Engineer: The target is a histidine kinase from Peptostreptococcaceae, possibly a single domain of it: MKTMLHDLDFYILSDSKWIEFIICQIISNSIKYRINKPTIEFYSEEINNKICLYIKDNGIGIPKEDISRVFEKGFAGVNGRIKSTSTGIGLYLCKKLCNKLEVDIDISSEFEKCTTVKLTFIKDI
The starting design is a 64-residue minibinder: MVRIFAEEKDGNKYLVIEDDDYRFLLYIDPEDGKLHIKRYVDGKELTDDEVTEFESELFKILFN

Predicted structure:
């Protein structure tokens, strides 16, 4: 898997071990749903008092009808059932933990093309 | 305060997550596609038993 890292160096008021857990779950999904010549890209941007971290892969993506359900406990979309990755717990835990940390987590995807996870941190100066 | 940044060492690209107590280095091996994690607490890399305990503590918090 080719890893691309750019525009990354920022500070947030949060908990490093929970942030590591969230990011690891997102990376694990990108690896699991990879295609031939897989890529994963990490980058950030600051917009007003917010910092957005983007984690984008070129994997098999998420069908439009499944997007609204990816954070449900135990939800395994078409891809999860086919690959026998039946837990459906990883993104649910990420959402639960993000809520506890006051981090916004958003997912966008184009089926058979890419998936982007956006973590939004409120800059606390 | 948590810092998140990129670091390159010996041709390997790391995503680094660190604060005063912890440092995590996340590396995806381009050849095998596996995620590798180095975890440090107070500057000392965790042993396999300490990693297991660390993960168990996280799960306790998530599930009460």
């Amino acid at each position: 898997m080719k890893t691309m890292l750019h525009d990354l160096d920022f500070y947030i008021l949060s908990d490093s071990k929970w942030i590591e857990f969230i990011i690891c779950q997102i990376i694990s999904n990108s690896i699991k749903y990879r295609i031939n010549k897989p890529t994963i890209e990490f980058y950030s941007e600051e917009i007003n008092n917010k910092i957005c971290l983007y984690i984008k892969d070129n994997g098999i993506g998420i069908p439009k009808e499944d997007i609204s359900r990816v954070f449900e406990k135990g939800f395994a979309g078409v891809n999860g059932r086919i690959k026998s990755t039946s837990t459906g717990i990883g993104l649910y835990l990420c959402k639960k933990l993000c809520n506890k940390l006051e981090v916004d987590i958003d997912i966008s995807s184009e089926f058979e093309k890419c998936t982007t996870v956006k973590l939004t941190f409120i800059k606390d100066i | 305060m948590v810092r998140i940044f990129a670091e390159e060492k010996d041709g390997n690209k790391y995503l680094v997550i660190e604060d005063d107590d912890y440092r995590f280095l996340l590396y995806i091996d381009p050849e095998d596609g596996k995620l590798h994690i180095k975890r440090y607490v107070d500057g000392k890399e965790l042993t396999d038993d300490e990693v297991t305990e660390f993960e168990s503590e996280l799960f306790k918090i998530l599930f009460n």
How does it sit?

Analyst: Every structure and outcome here is computed, with no experiment behind it. The binder's first strand pairs with a target strand, Val2 and Ile4 making backbone hydrogen bonds to target Ile12 and Phe10. Its sheet covers the target helix running through Glu20, Ile23, Cys24 and Ile27, while its own helix brings Leu58 and Leu62 against target Trp18. Residues are the binder's unless I call them the target's.

Engineer: The first round is Arg3 to Lys, Phe24 to Leu and Leu62 to Asn. Gain, loss or neutral?

Analyst: A predicted loss. Lys3 keeps the salt bridge to target Asp9, but Leu24 no longer reaches target Ser16 and Lys17, and polar Asn62 leaves target Trp18, Phe21 and Leu97 for Leu93. Reduced hydrophobic packing is the likely cost.

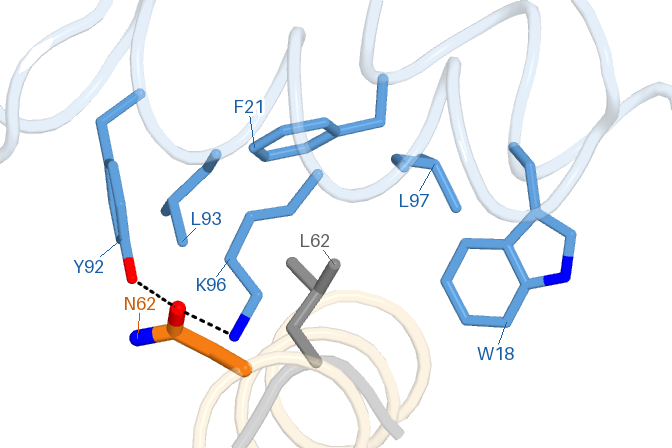
Leu62 to Asn near target Trp18, Phe21 and Leu97, with the old side chain gray, the new one orange and target residues blue. The close-ups each come from a single predicted structure, whose polar contacts are dashed; the text counts only contacts that most of the models share.

Engineer: Do Tyr22 to Asn and Phe63 to Glu make the binder less effective?

Analyst: No, it is predicted to be about equally effective. Asn22 trades packing on target Lys17 for a hydrogen bond to target Ser16. Glu63 lets go of target Leu93, but Phe59 now packs there, perhaps compensating.

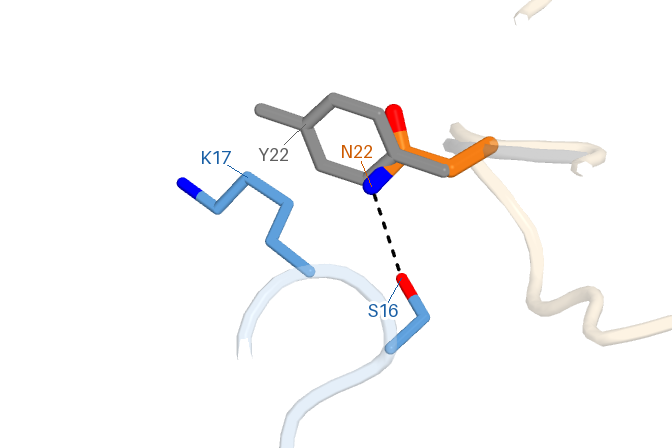
Tyr22 to Asn beside target Ser16 and Lys17.

Engineer: Do Glu7 to Leu, Gly33 to Asp and Ile61 to Ser improve the fit?

Analyst: Yes, modelled binding improves, and this becomes the working design. Gly33 only grazes the target, whereas Asp33 forms a salt bridge with target Arg34 and hydrogen-bonds to the backbone of target Met1. Position 7 has no steady contact either way, and Ser61 still meets target Trp18. The new charge pair is a plausible cause, though it isn't tested alone.

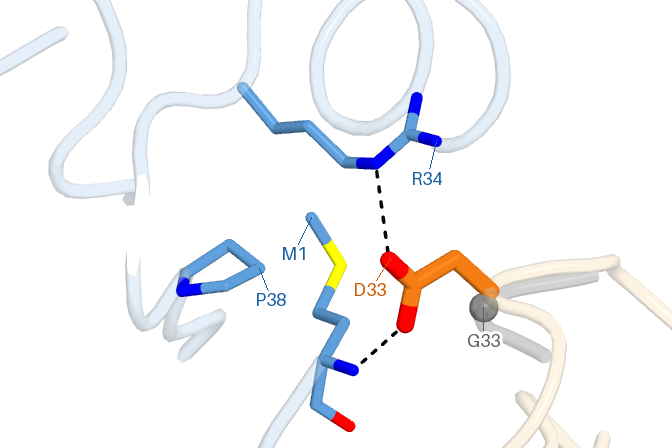
Gly33 to Asp beside target Met1 and Arg34.

Engineer: Suppose we swap Leu26 to Ile and Leu35 to Met. An upgrade?

Analyst: More of a wash, by prediction. Both sheet positions still pack on target Cys24, and Met35 keeps target Ile27, so similar hydrophobic side chains seem interchangeable here.

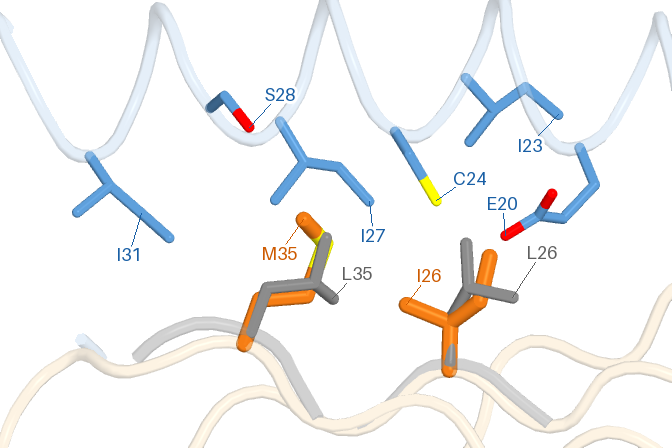
Leu26 to Ile and Leu35 to Met near target Cys24 and Ile27.

Engineer: With Leu26 to Tyr, Lys34 to Val and Leu58 to Ile, is binding weaker or stronger?

Analyst: Weaker, the model suggests. Tyr26 adds hydrogen bonding to target Glu20 and packs more widely, but Leu15, Ile17 and Leu35 lose contacts along that target helix, so the ring may crowd its neighbours. Ile58 also drops target Lys17, and Val34 loses a faint touch on target Ile31.

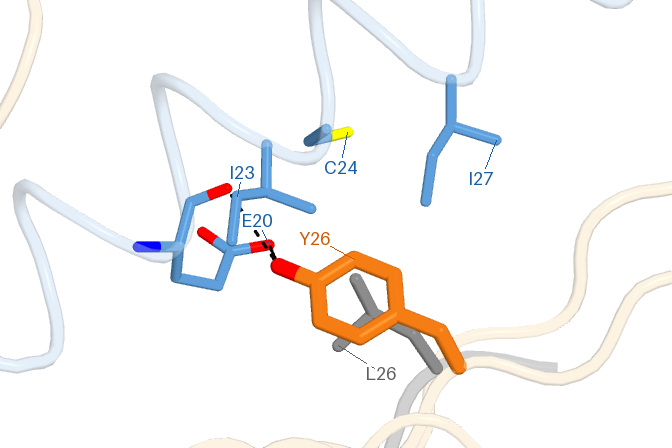
Leu26 to Tyr among target Glu20, Ile23, Cys24 and Ile27.

Engineer: Do Ala6 to Thr, Pro30 to Trp and Asp33 to His do anything to binding?

Analyst: Yes, they are predicted to weaken it. Thr6 adds hydrogen bonding to target Leu8, and Trp30 spreads from target Met1 onto Pro38 and Ile40, among others. However, His33 has a hydrogen bond to target Arg34 in place of the salt bridge, and leaves target Met1. That may outweigh the added contact.

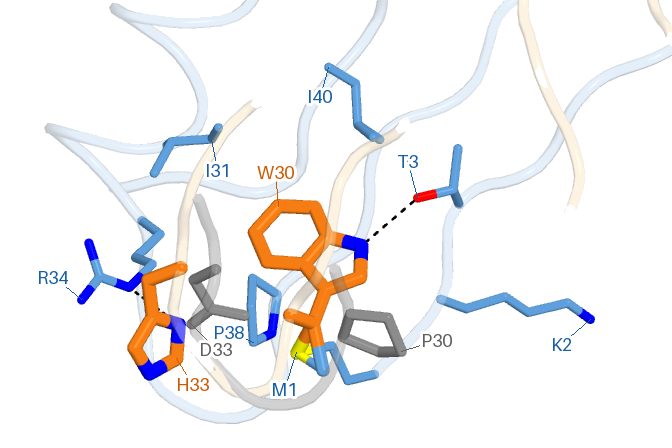
Pro30 to Trp and Asp33 to His near target Met1, Arg34 and Pro38.

Engineer: How would you label Arg3 to Asn, Leu35 to Lys and Leu62 to Val?

Analyst: As a computed loss. Asn3 forfeits the salt bridge to target Asp9, Lys35 shifts from target Cys24 toward Ser28 and Ile31, and the shorter Val62 keeps target Trp18 and Leu97 but misses Leu93. Any of these could contribute.

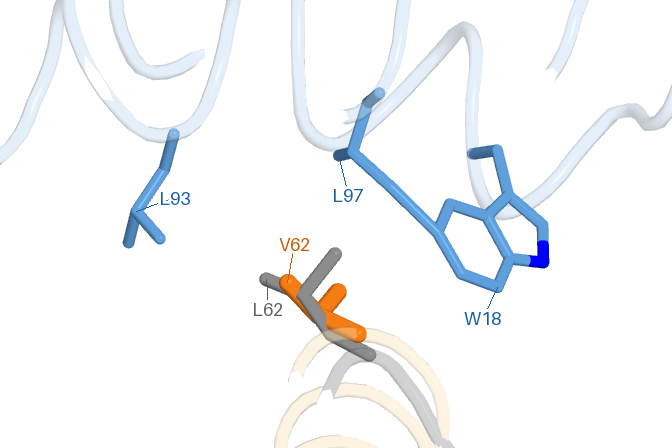
Leu62 to Val near target Trp18, Leu93 and Leu97.

Engineer: Is the binder less effective with Met1 to Asn and Ile4 to Val?

Analyst: No, predicted binding holds about level. Asn1 gives up packing on target Tyr11, while Val4 preserves both the backbone bond and the packing with target Phe10. Valine, like isoleucine, is hydrophobic and suits a strand.

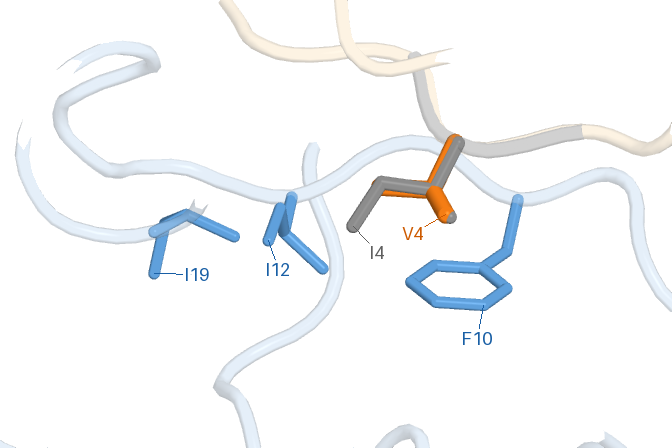
Ile4 to Val near target Phe10, Ile12 and Ile19.

Engineer: Is complementarity better with Tyr14 to Asn and Leu15 to His?

Analyst: No, modelled binding worsens. Position 14 only brushes target Leu5 in either form. His15 keeps target Ile23 and Phe42 and adds Leu8, but a polar ring probably suits that oily patch less than leucine does.

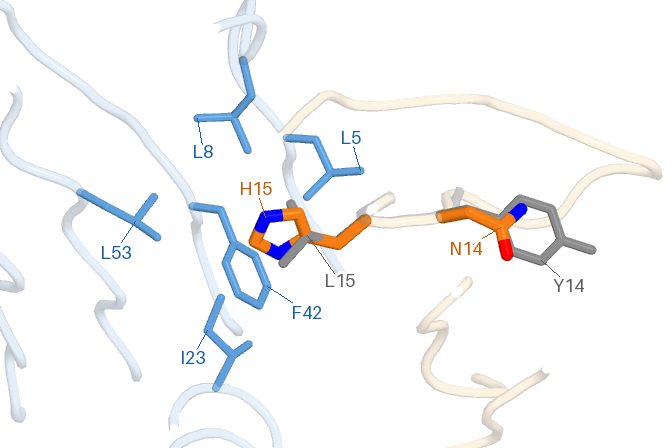
Tyr14 to Asn and Leu15 to His near target Leu5, Ile23 and Phe42.

Engineer: Would Leu35 to Lys, Arg39 to Tyr and Glu45 to Gln be an upgrade?

Analyst: No, the prediction is a wash. This time Lys35 stays on target Cys24 and Ile27, its aliphatic stem presumably standing in for leucine. Tyr39 loses the salt bridge to target Glu20 with no evident net cost, and loop position 45 makes no steady contact.

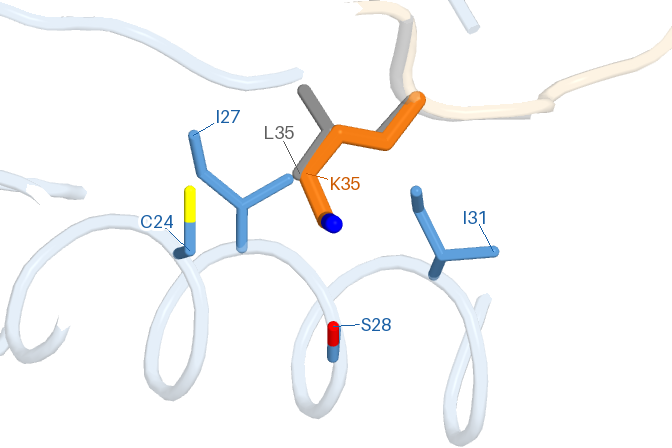
Leu35 to Lys beside target Cys24 and Ile27.

Engineer: Stronger or weaker with Met1 to Phe, Leu26 to Arg and Phe59 to His?

Analyst: Much weaker, by prediction. Phe1 moves from target Tyr11 to Leu13 and Asp124, Arg26 loses target Cys24, and His59 loses a light touch on target Leu93. I suspect the large, charged arginine fits poorly in the middle of the sheet's hydrophobic face, but it isn't isolated.

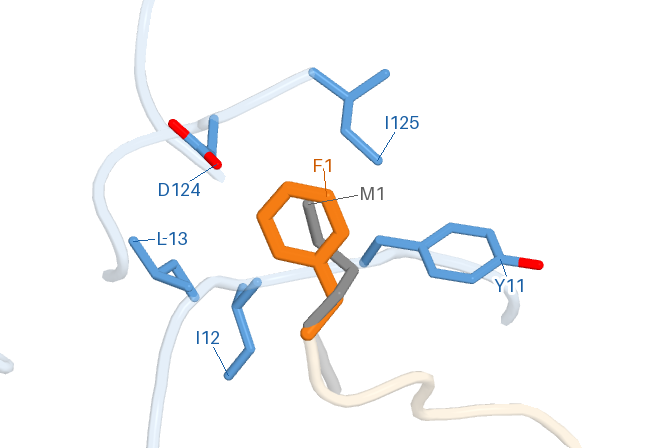
Met1 to Phe near target Tyr11, Leu13 and Asp124.

Engineer: Do Met1 to Gly and Leu25 to Ala have any effect?

Analyst: Not really, they are computed as neutral. Gly1 exchanges packing on target Tyr11 for a backbone hydrogen bond to target Asp124, and position 25 has no steady contact before or after.

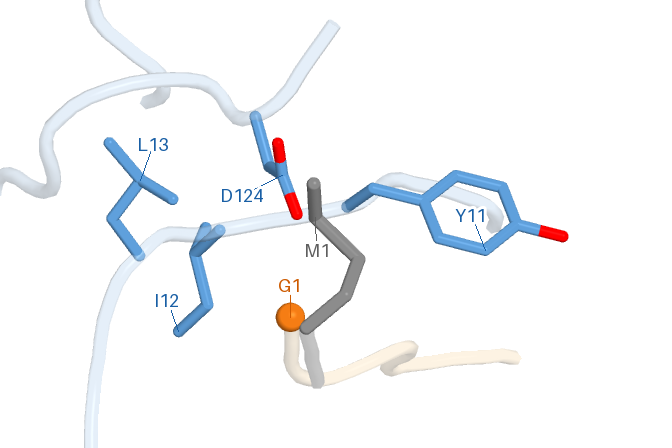
Met1 to Gly near target Tyr11 and Asp124.

Engineer: Gain, loss or neutral for Arg39 to Tyr and Lys44 to Arg?

Analyst: A predicted gain, and both edits enter the working design. Tyr39 merely grazes target Glu20, where arginine forms a salt bridge, and loop position 44 has no steady contact either way. The contacts don't explain the improvement, and Tyr39 also appears in an earlier neutral round.

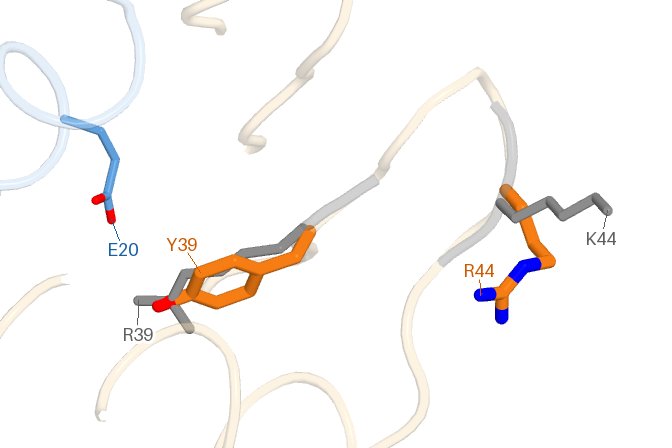
Arg39 to Tyr and Lys44 to Arg, shown with target Glu20.

Engineer: Do Ala6 to Val and Leu26 to Met reduce its effectiveness?

Analyst: No, expected binding is about the same. Val6 stays on target Leu5 and Leu8, adding a backbone bond to the latter. Met26 keeps target Cys24 and reaches Ile23, which Leu15 then loses, so the packing seems just redistributed.

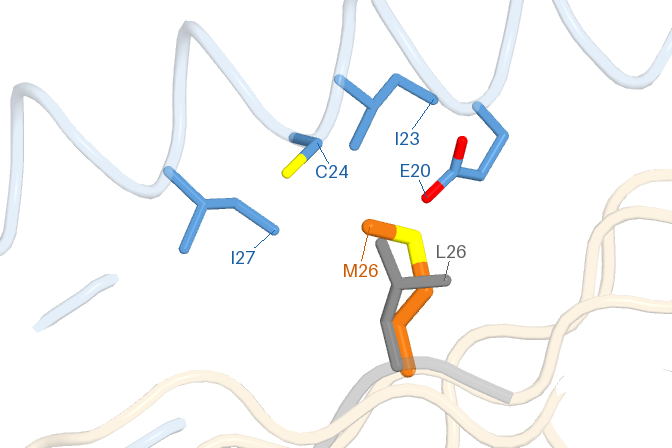
Leu26 to Met near target Ile23 and Cys24.

Engineer: Do Val2 to Ala and Ile4 to Lys make for a better interface?

Analyst: No, predicted binding is far worse, and the model finds no reliable placement for the binder. In the working design these residues pair with and pack on target Ile12 and Phe10. Shrinking one and charging the other probably undermines the side-chain packing that supports the strand pairing.

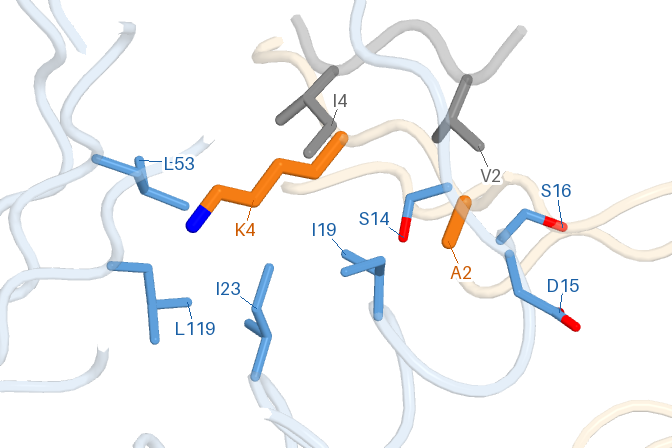
Val2 to Ala and Ile4 to Lys, laid onto the earlier design's pose, near target Ser16, Ile19 and Ile23.

Engineer: Suppose we take Ile4 to Val with Leu62 to Arg. An upgrade?

Analyst: No, a predicted downgrade. Val4 holds target Phe10 as it does in its earlier, neutral round, which points toward Arg62. That residue gains a salt bridge to target Asp15, but leaves target Phe21 and Leu97 and sits near the like charge of target Lys17.

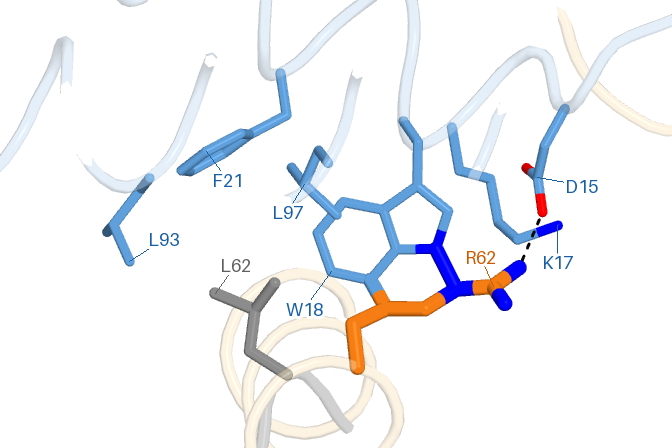
Leu62 to Arg near target Asp15, Lys17, Trp18 and Phe21.

Engineer: Would Arg3 to Ser and Tyr39 to Gly bind weaker or stronger?

Analyst: Probably neither, as they are modelled roughly equal to the working design. Ser3 loses the salt bridge to target Asp9 and only skims target Tyr11, while Gly39 drops the faint touch on target Glu20. Neither old side chain looks essential.

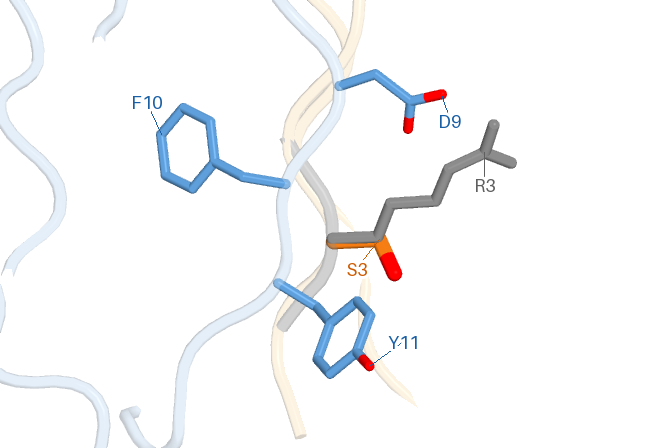
Arg3 to Ser beside target Asp9, Phe10 and Tyr11.

Engineer: Do Met1 to Gly and Leu46 to Met change binding at all?

Analyst: Yes, they are predicted to strengthen it, and both are carried forward. Gly1 replaces packing on target Tyr11, Ile12 and Leu13 with a backbone bond to target Asp124. That bond also forms in an earlier neutral round, and loop position 46 makes no steady contact, so the cause is unclear.

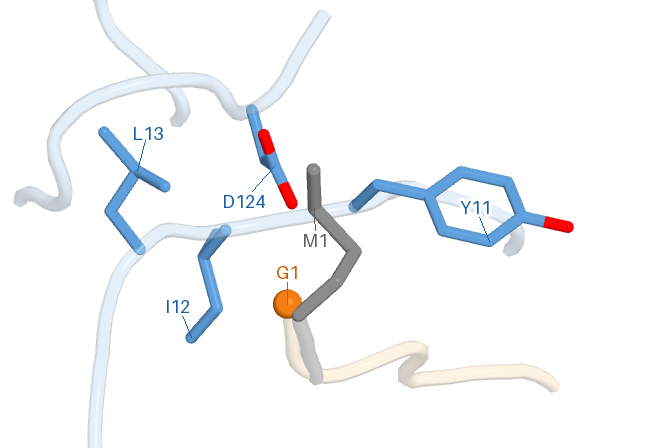
Met1 to Gly near target Tyr11, Ile12, Leu13 and Asp124.

Engineer: What label goes on Tyr14 to Phe and Ile17 to His?

Analyst: A large predicted loss. Phe14 brushes target Leu5 just as tyrosine does. His17 leaves target Ser16 and Glu20 for Ile23, and a polar ring wedged between the sheet and the target helix is the likelier problem.

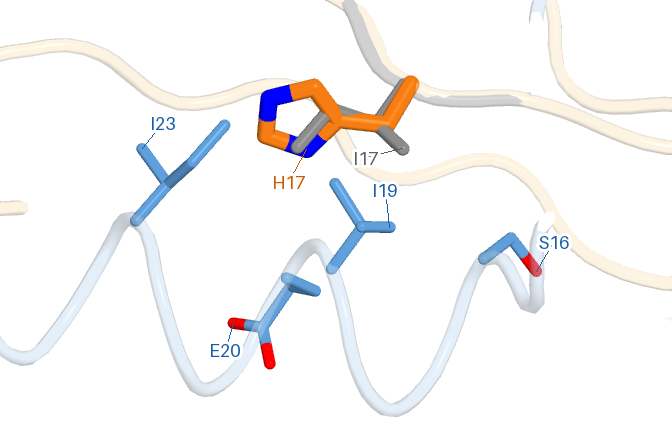
Ile17 to His near target Ser16, Glu20 and Ile23.

Engineer: Which design comes out best overall?

Analyst: The one carrying Met1 to Gly, Glu7 to Leu, Gly33 to Asp, Arg39 to Tyr, Lys44 to Arg, Leu46 to Met and Ile61 to Ser: GVRIFALEKDGNKYLVIEDDDYRFLLYIDPEDDKLHIKYYVDGREMTDDEVTEFESELFKSLFN
Its modelled interface is confident, and it is predicted to bind far better than the start.

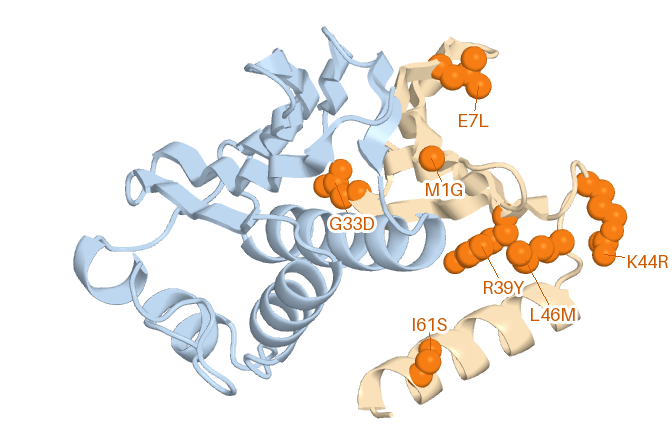
The final complex, with the target pale blue, the binder pale orange and side chains that differ from the start as orange spheres.

Engineer: What does this target want from a binder?

Analyst: The predictions favor a strand paired with target Phe10 and Ile12, with branched hydrophobic residues at binder positions 2 and 4. On the sheet they favor Leu15, Ile17 and a medium hydrophobic side chain at 26, covering the target helix from Ser16 to Cys24. They also favor Leu62 against target Trp18, Phe21 and Leu97, and Asp33 opposite target Arg34. Position 35 looks more forgiving, and the salt bridges from 3 and 39 appear dispensable.

They disfavor histidine at 15, 17 or 33, tyrosine or arginine at 26, alanine at 2 with lysine at 4, and shorter, polar or charged replacements at 62, though each is seen only alongside other edits. Extra contacts alone don't secure a better prediction, particularly when existing hydrophobic packing is lost to make them.